Target, a DRBM domain-containing protein from leotiomyceta: MPPSSPWQQRLEDVCREYSIQAPVFQIVSDRRGGRTAWSSVVQVYGRRIEARFWYDGKNLNNAKEDAAEAAYNWLSPYLQSTW

Starting design, a 94-residue minibinder: PSRSERIYRLVQRFFERAERSLSSSERRRYAREASEHMRALREMLRAFEDDDDADEEDLLDDIVDFARALFAGGAGGFSFSDDDARRFKRLLRQ

Computed backbone of the complex, before any changes:
Amino acid sequence: MPPSSPWQQRLEDVCREYSIQAPVFQIVSDRRGGRTAWSSVVQVYGRRIEARFWYDGKNLNNAKEDAAEAAYNWLSPYLQSTW
Amino acid sequence: PSRSERIYRLVQRFFERAERSLSSSERRRYAREASEHMRALREMLRAFEDDDDADEEDLLDDIVDFARALFAGGAGGFSFSDDDARRFKRLLRQ
Repeated sequence: MPPSSPWQQRLEDVCREYSIQAPVFQIVSDRRGGRTAWSSVVQVYGRRIEARFWYDGKNLNNAKEDAAEAAYNWLSPYLQSTW
Repeated sequence: PSRSERIYRLVQRFFERAERSLSSSERRRYAREASEHMRALREMLRAFEDDDDADEEDLLDDIVDFARALFAGGAGGFSFSDDDARRFKRLLRQ
């Protein structure tokens, strides 16, 4: 059964594999059309990596997945290239 | 206490109740996520206070969606039913 947050899991796993600090997520809000939209930023390995999109509140975890995917896609090849 | 502070405290108590139902291994991860959600809630409430055109009913809907999201993405067996959402929204209106 697939995990409900696969990119967050992959990012955590690669941090653990290379013995670096676990990622830290921040959620960010903005009011749009009288409702709240959400995005996320993750801090990992000395970088702040932002999600690409904004999500409604029902999809807030997707904001964290978005940021995690971006971070993983940067971090995993970077670590492989420097080791 | 202000309406925003009342809302903040109600959400905080709700998250603390849910935390107490978790195993010790799940509790640490939950506490980190809940803490970030509470920080974000405070920012959302400040933005609402500064918005002269804000509709309180839309805020309450946003808060319900926000609270629900923690349990959709978090660890543990706690669920947030439609009935729970209706009860929570009723408490927020008081």

The binder's second and third helices lie across a hydrophobic patch formed by the target's Ile27, Trp38 and Leu60. Charged target residues surround it: Arg31, Arg35, Lys58 and Lys64 are basic, and Glu12 is acidic. All structures and effects on binding described here are computed, not measured in an experiment.

## Variant 1: positions 71 and 81

The binder's phenylalanine 71 goes to valine in helix 3, and serine 81 to threonine in a loop. Neither old residue makes lasting contact with the target. Adding these mutations is predicted to make binding tighter, and both are carried forward. The new residues also stay off the target, so contacts do not explain the gain.

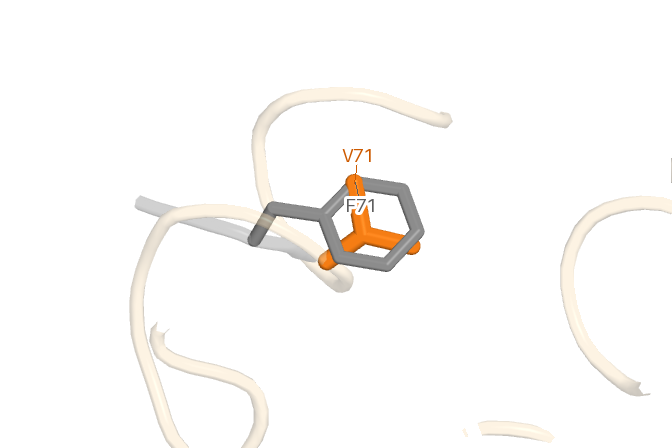
Phenylalanine 71 to valine, with the old side chain gray and the new one orange; target residues, blue in close-ups, are too distant to appear. Dashes in these pictures mark polar contacts in a single prediction; some don't hold up in repeat predictions, and the text doesn't count them.

## Variant 2: positions 40 and 65

Alanine 40 to leucine alters a helix 2 residue resting on the target's Ile27 and Trp38. Aspartate 65 to isoleucine, in helix 3, replaces a salt-bridge partner of target Arg35 and Lys58. The variant is predicted to bind far less strongly than the best design so far. It cannot be placed reliably on the target; crowding at position 40 and lost charge pairing are both possible causes.

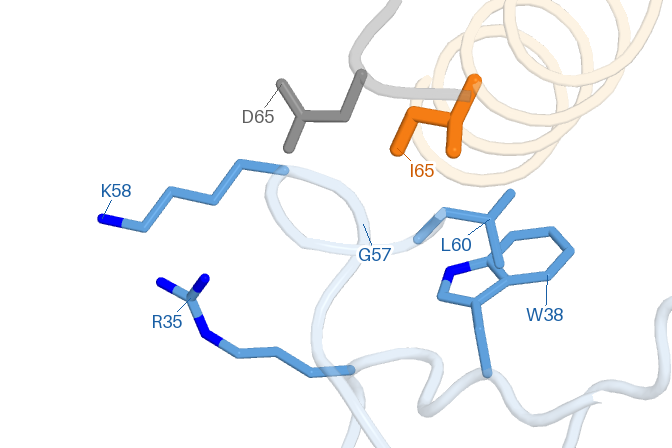
Aspartate 65 to isoleucine, with target Arg35, Gly57 and Lys58.

## Variant 3: positions 29 and 62

The mutations are arginine 29 to leucine in helix 2 and aspartate 62 to asparagine in helix 3. Arg29 pairs with target Glu12, while Asp62 pairs with target Arg35 and hydrogen-bonds to the backbone and side chain of Thr36. Given these mutations, the binder is expected to bind much worse. No dependable binding mode emerges. Asparagine keeps aspartate's shape without its charge, so losing either salt bridge could be responsible.

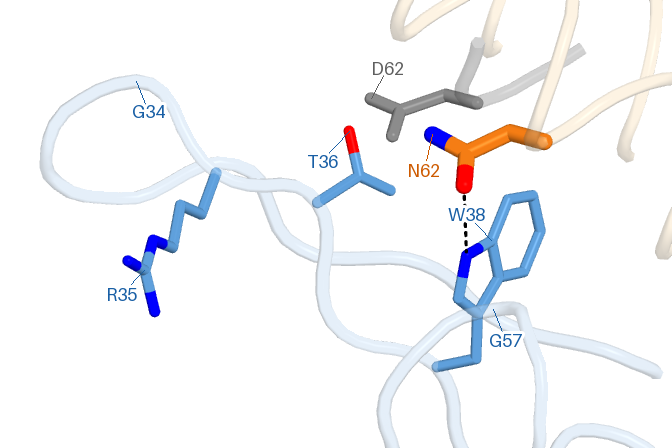
Aspartate 62 to asparagine, with target Arg35, Thr36 and Trp38.

## Variant 4: positions 62 and 65

Aspartate 62 to serine and aspartate 65 to threonine replace both acids that pair with target Arg35. The modelled interface is much less stable, and the binder's placement is uncertain. Short, neutral hydroxyl side chains probably cannot stand in for two carboxylates against this basic surface.

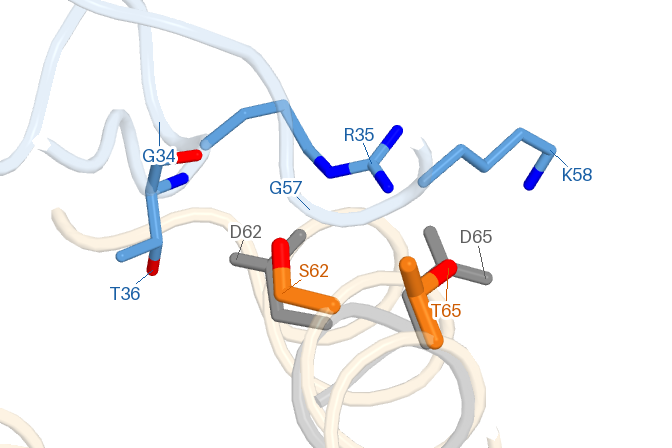
Aspartate 62 to serine and aspartate 65 to threonine, overlaid on the earlier pose, with target Arg35, Thr36 and Lys58.

## Variant 5: positions 47 and 62

Alanine 47 to valine enlarges a helix 2 residue lying against target Arg31. Aspartate 62 to alanine trims the side chain that meets target Arg35 and Thr36. With both applied, binding is expected to go down sharply. The complex is too uncertain to inspect, but alanine cannot supply Asp62's polar bonds, which may be explanation enough.

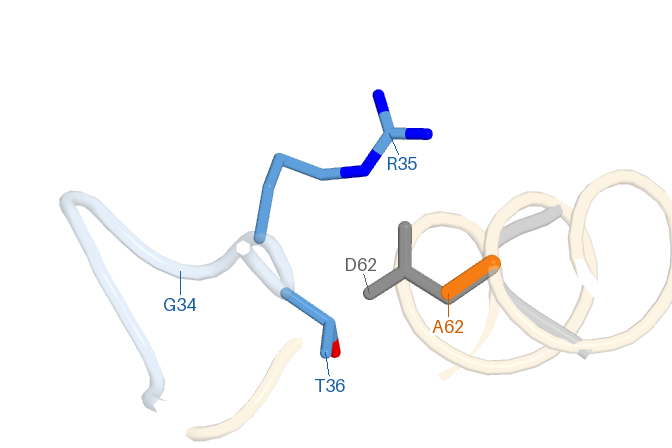
Aspartate 62 to alanine, overlaid on the earlier pose, with target Gly34, Arg35 and Thr36.

## Variant 6: positions 47 and 65

This variant combines alanine 47 to isoleucine, beside target Arg31, with aspartate 65 to isoleucine, at the salt bridges to target Arg35 and Lys58. According to the prediction, the binder becomes far worse at holding the target, with no clear way to dock. Both variants containing Ile65 fare alike, suggesting that the acid matters, though each also enlarges an interface alanine.

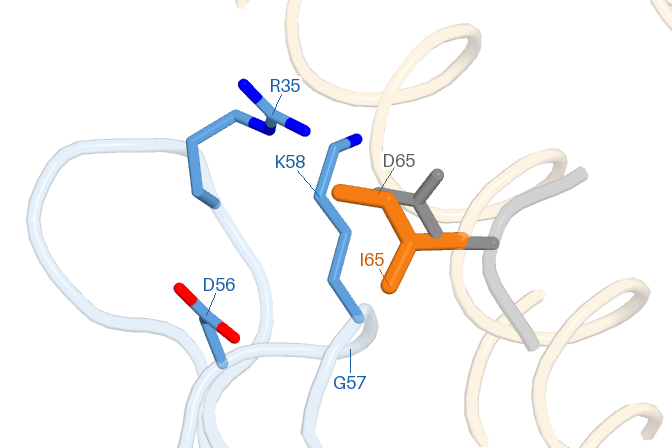
Aspartate 65 to isoleucine, overlaid on the earlier pose, with target Arg35, Gly57 and Lys58.

## Variant 7: positions 37 and 39

Histidine 37 to phenylalanine and arginine 39 to glutamate both lie in helix 2. His37 leans on target Ile27, and Arg39 hydrogen-bonds to that residue's backbone. Adding the pair is predicted to make binding much weaker.

Phe37 only grazes Ile27, and Glu39 has no lasting partner. The binder's Glu36 also gives up its bond to the Ile27 backbone, meeting target Phe25 and Lys64 instead. Glutamate cannot donate a hydrogen bond as arginine does, and the loosened hold on this strand is a likely cause.

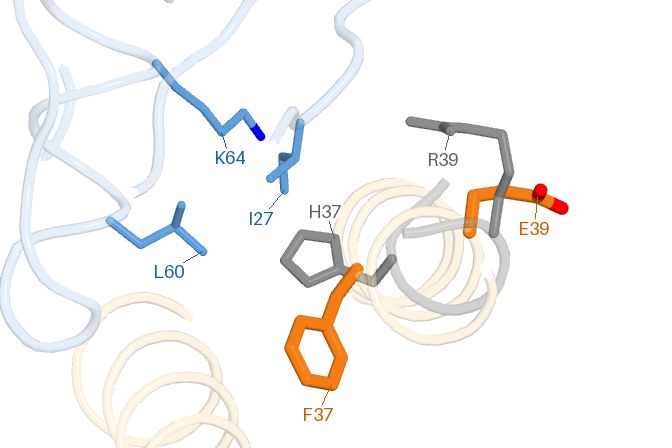
Histidine 37 to phenylalanine and arginine 39 to glutamate, with target Ile27, Leu60 and Lys64.

## Variant 8: positions 39 and 66

Arginine 39 to tryptophan changes the same partner of the target's Ile27 backbone. Phenylalanine 66 to leucine replaces a helix 3 ring that sits against target Trp38. The variant is predicted to bind less strongly than the best design so far. Leu66 reaches both Ile27 and Trp38, but Trp39 finds no stable contact, and binder Glu36 moves its backbone hydrogen bond from target Ile27 to Phe25. Either the altered strand bonding or the missing ring could account for the loss.

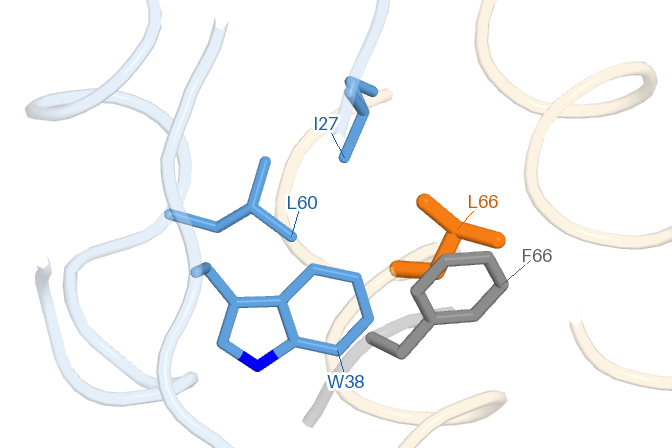
Phenylalanine 66 to leucine, with target Ile27, Trp38 and Leu60.

## Variant 9: positions 37 and 62

Histidine 37 to phenylalanine, next to target Ile27, comes with aspartate 62 to leucine, at the polar contacts with target Arg35 and Thr36. Given these mutations, the binder is expected to bind far worse. It docks differently, with Leu62 against target Gln26 and Ile27 and Phe37 just brushing Gln26. This suggests that Asp62 helps set the binder's orientation.

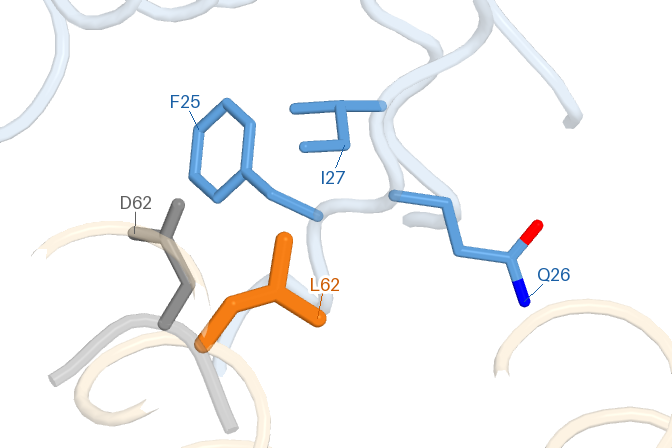
Aspartate 62 to leucine, with the old binder overlaid on the new pose beside target Phe25, Gln26 and Ile27.

## Variant 10: positions 66 and 81

Phenylalanine 66 to asparagine makes the residue facing target Trp38 polar, while threonine 81 to serine reverts a loop residue that has no lasting target contact. The computed interface is much less stable. The binder shifts: Asn66 bonds to the backbone of target Gly57 and touches Leu60, and the contacts around target Arg31 rearrange. The new polar bonds probably do not repay the lost aromatic packing, although the reversion may also contribute.

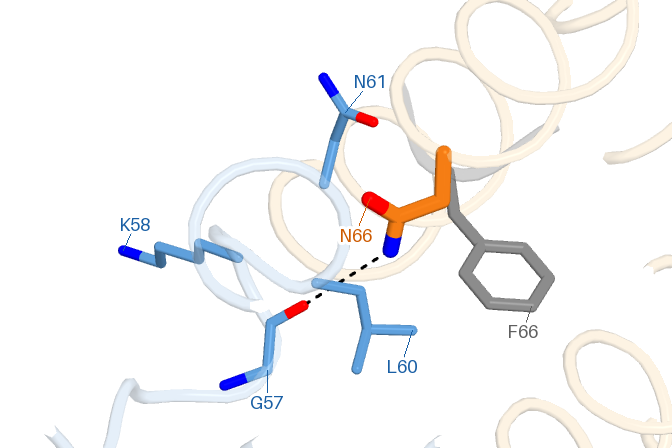
Phenylalanine 66 to asparagine, with the old binder overlaid on the new pose beside target Gly57 and Leu60.

## Variant 11: positions 29 and 69

Arginine 29 to lysine changes the partner of target Glu12. Alanine 69 to tyrosine enlarges a helix 3 residue that touches only target Leu60. With both applied, binding is expected to go up, and this becomes the best design so far.

Lys29 keeps the salt bridge. Tyr69 lies along target Leu60, Asn61 and Lys64 and hydrogen-bonds to Lys64, while binder Phe66 gains contact with target Ile27. A ring tipped with a hydroxyl suits this partly hydrophobic, partly polar helix surface. That may explain the gain, but the two mutations are not tested apart.

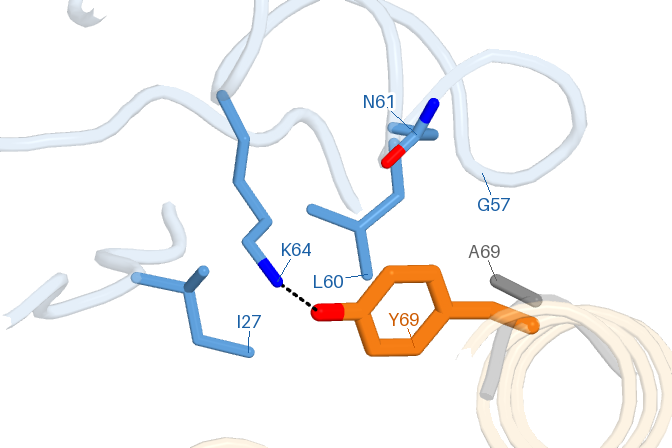
Alanine 69 to tyrosine, with target Leu60, Asn61 and Lys64.

## Variant 12: positions 69 and 73

Tyrosine 69 to alanine takes the ring away from target Leu60, Asn61 and Lys64. Glycine 73 to alanine changes a helix 3 residue with no regular target partner. According to the prediction, the binder becomes much worse at holding the target. Ala69 reaches only Leu60, and binder Met44 loses touch with target Thr36. This fits a useful role for the tyrosine, though Ala73 may carry its own cost.

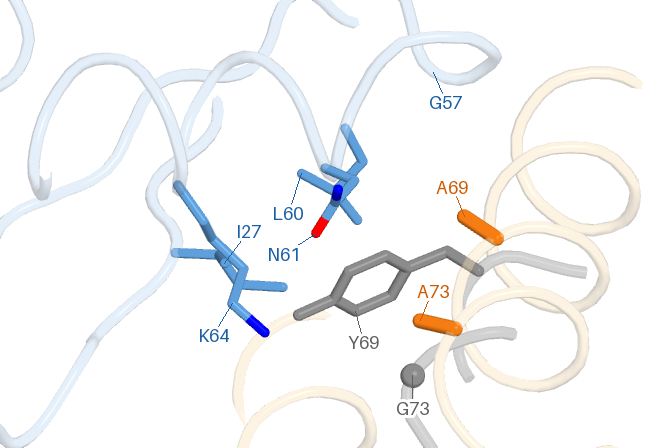
Tyrosine 69 to alanine and glycine 73 to alanine, with target Leu60, Asn61 and Lys64.

## Variant 13: positions 36 and 66

Glutamate 36 to proline replaces a helix 2 residue that touches target Gln26 and bonds to the Ile27 backbone. Phenylalanine 66 to valine shortens a side chain now spanning target Ile27, Trp38 and Leu60. Adding these mutations is expected to make binding far weaker. No trustworthy complex results. Proline may distort the helix, and valine is probably too short to cover the patch.

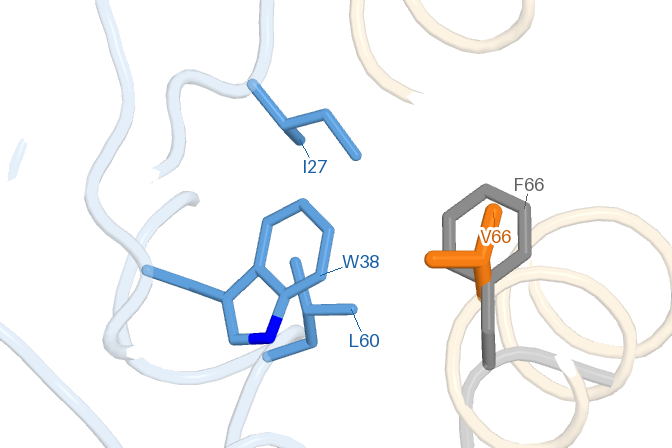
Phenylalanine 66 to valine, with target Ile27, Trp38 and Leu60.

## Variant 14: positions 47 and 66

Alanine 47 to arginine, beside target Arg31, is paired with phenylalanine 66 to leucine on the hydrophobic patch. The variant is predicted to bind far less strongly than the best design so far. Arg47 hydrogen-bonds to the side chain and backbone of target Ser29, but Leu66 keeps only Trp38, losing Ile27 and Leu60. Thinner packing may outweigh the new bonds, and a positive charge near Arg31 could add to the cost.

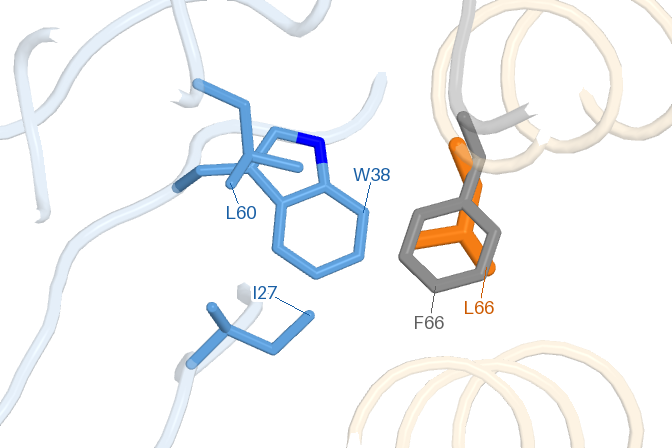
Phenylalanine 66 to leucine, beside target Ile27, Trp38 and Leu60.

## Variant 15: positions 12 and 73

The binder's glutamine 12 goes to glutamate in helix 1, and glycine 73 to alanine in helix 3. Neither old residue consistently touches the target. Given these mutations, the binder is predicted to bind worse. The replacements make no lasting contact either, so the interface offers no explanation.

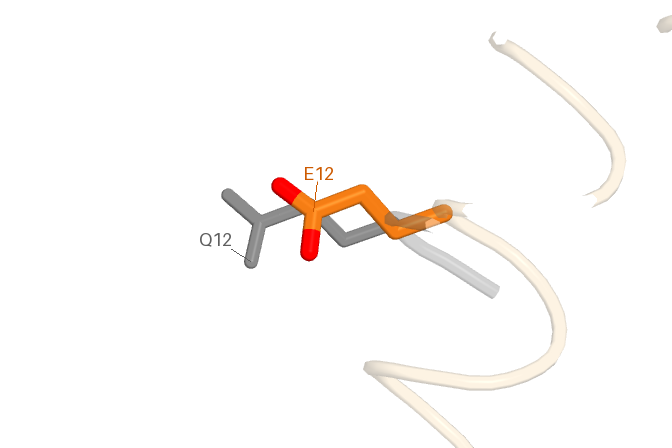
Glutamine 12 to glutamate, with no target residue near enough to draw.

## Variant 16: positions 44 and 66

Methionine 44 to leucine changes a helix 2 residue lying on target Thr36 and Trp38. Phenylalanine 66 to leucine again replaces the ring over target Ile27, Trp38 and Leu60. The modelled interface is much less stable. Leu44 keeps both neighbours, but Leu66 touches only Trp38, and binder Glu36 loses its bond to the Ile27 backbone. Every variant with Leu66 falls behind, which suggests a preference for the broader ring, although that mutation never appears alone.

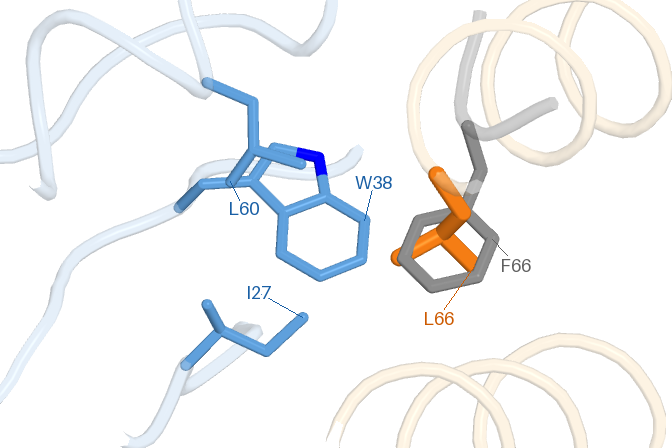
Phenylalanine 66 to leucine, shown with target Ile27, Trp38 and Leu60.

## The final design

The best design overall is variant 11: PSRSERIYRLVQRFFERAERSLSSSERRKYAREASEHMRALREMLRAFEDDDDADEEDLLDDIVDFARYLVAGGAGGFSFTDDDARRFKRLLRQ

It carries phenylalanine 71 to valine, serine 81 to threonine, arginine 29 to lysine and alanine 69 to tyrosine, and is predicted to bind far better than the starting design.

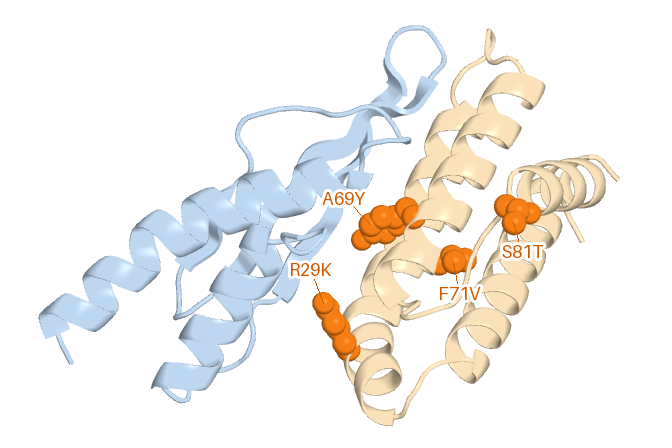
The final complex, with the target pale blue, the binder pale orange and side chains that differ from the start as orange spheres.

## What this target wants

The predictions favor aromatic cover of the hydrophobic patch: binder Phe66 across target Ile27, Trp38 and Leu60, and Tyr69 along target Leu60, Asn61 and Lys64. The binder's small Ala40 and flexible Met44 complete the packing around Trp38.

Around the patch, they favor complementary charges, especially binder Asp62 and Asp65 against the target's Arg35, Thr36 and Lys58. The best design also sets Glu33 against target Lys64, Asp51 against target Arg31, and a basic residue at 29 against target Glu12. Its Glu36 and Arg39 hydrogen-bond to the target's strand backbone at Ile27.

The predictions disfavor neutral replacements for Asp62 or Asp65, smaller side chains at 66, larger ones at 40 or 47, and changes that break the strand hydrogen bonds. Because mutations come in pairs throughout, each single-position preference remains an inference.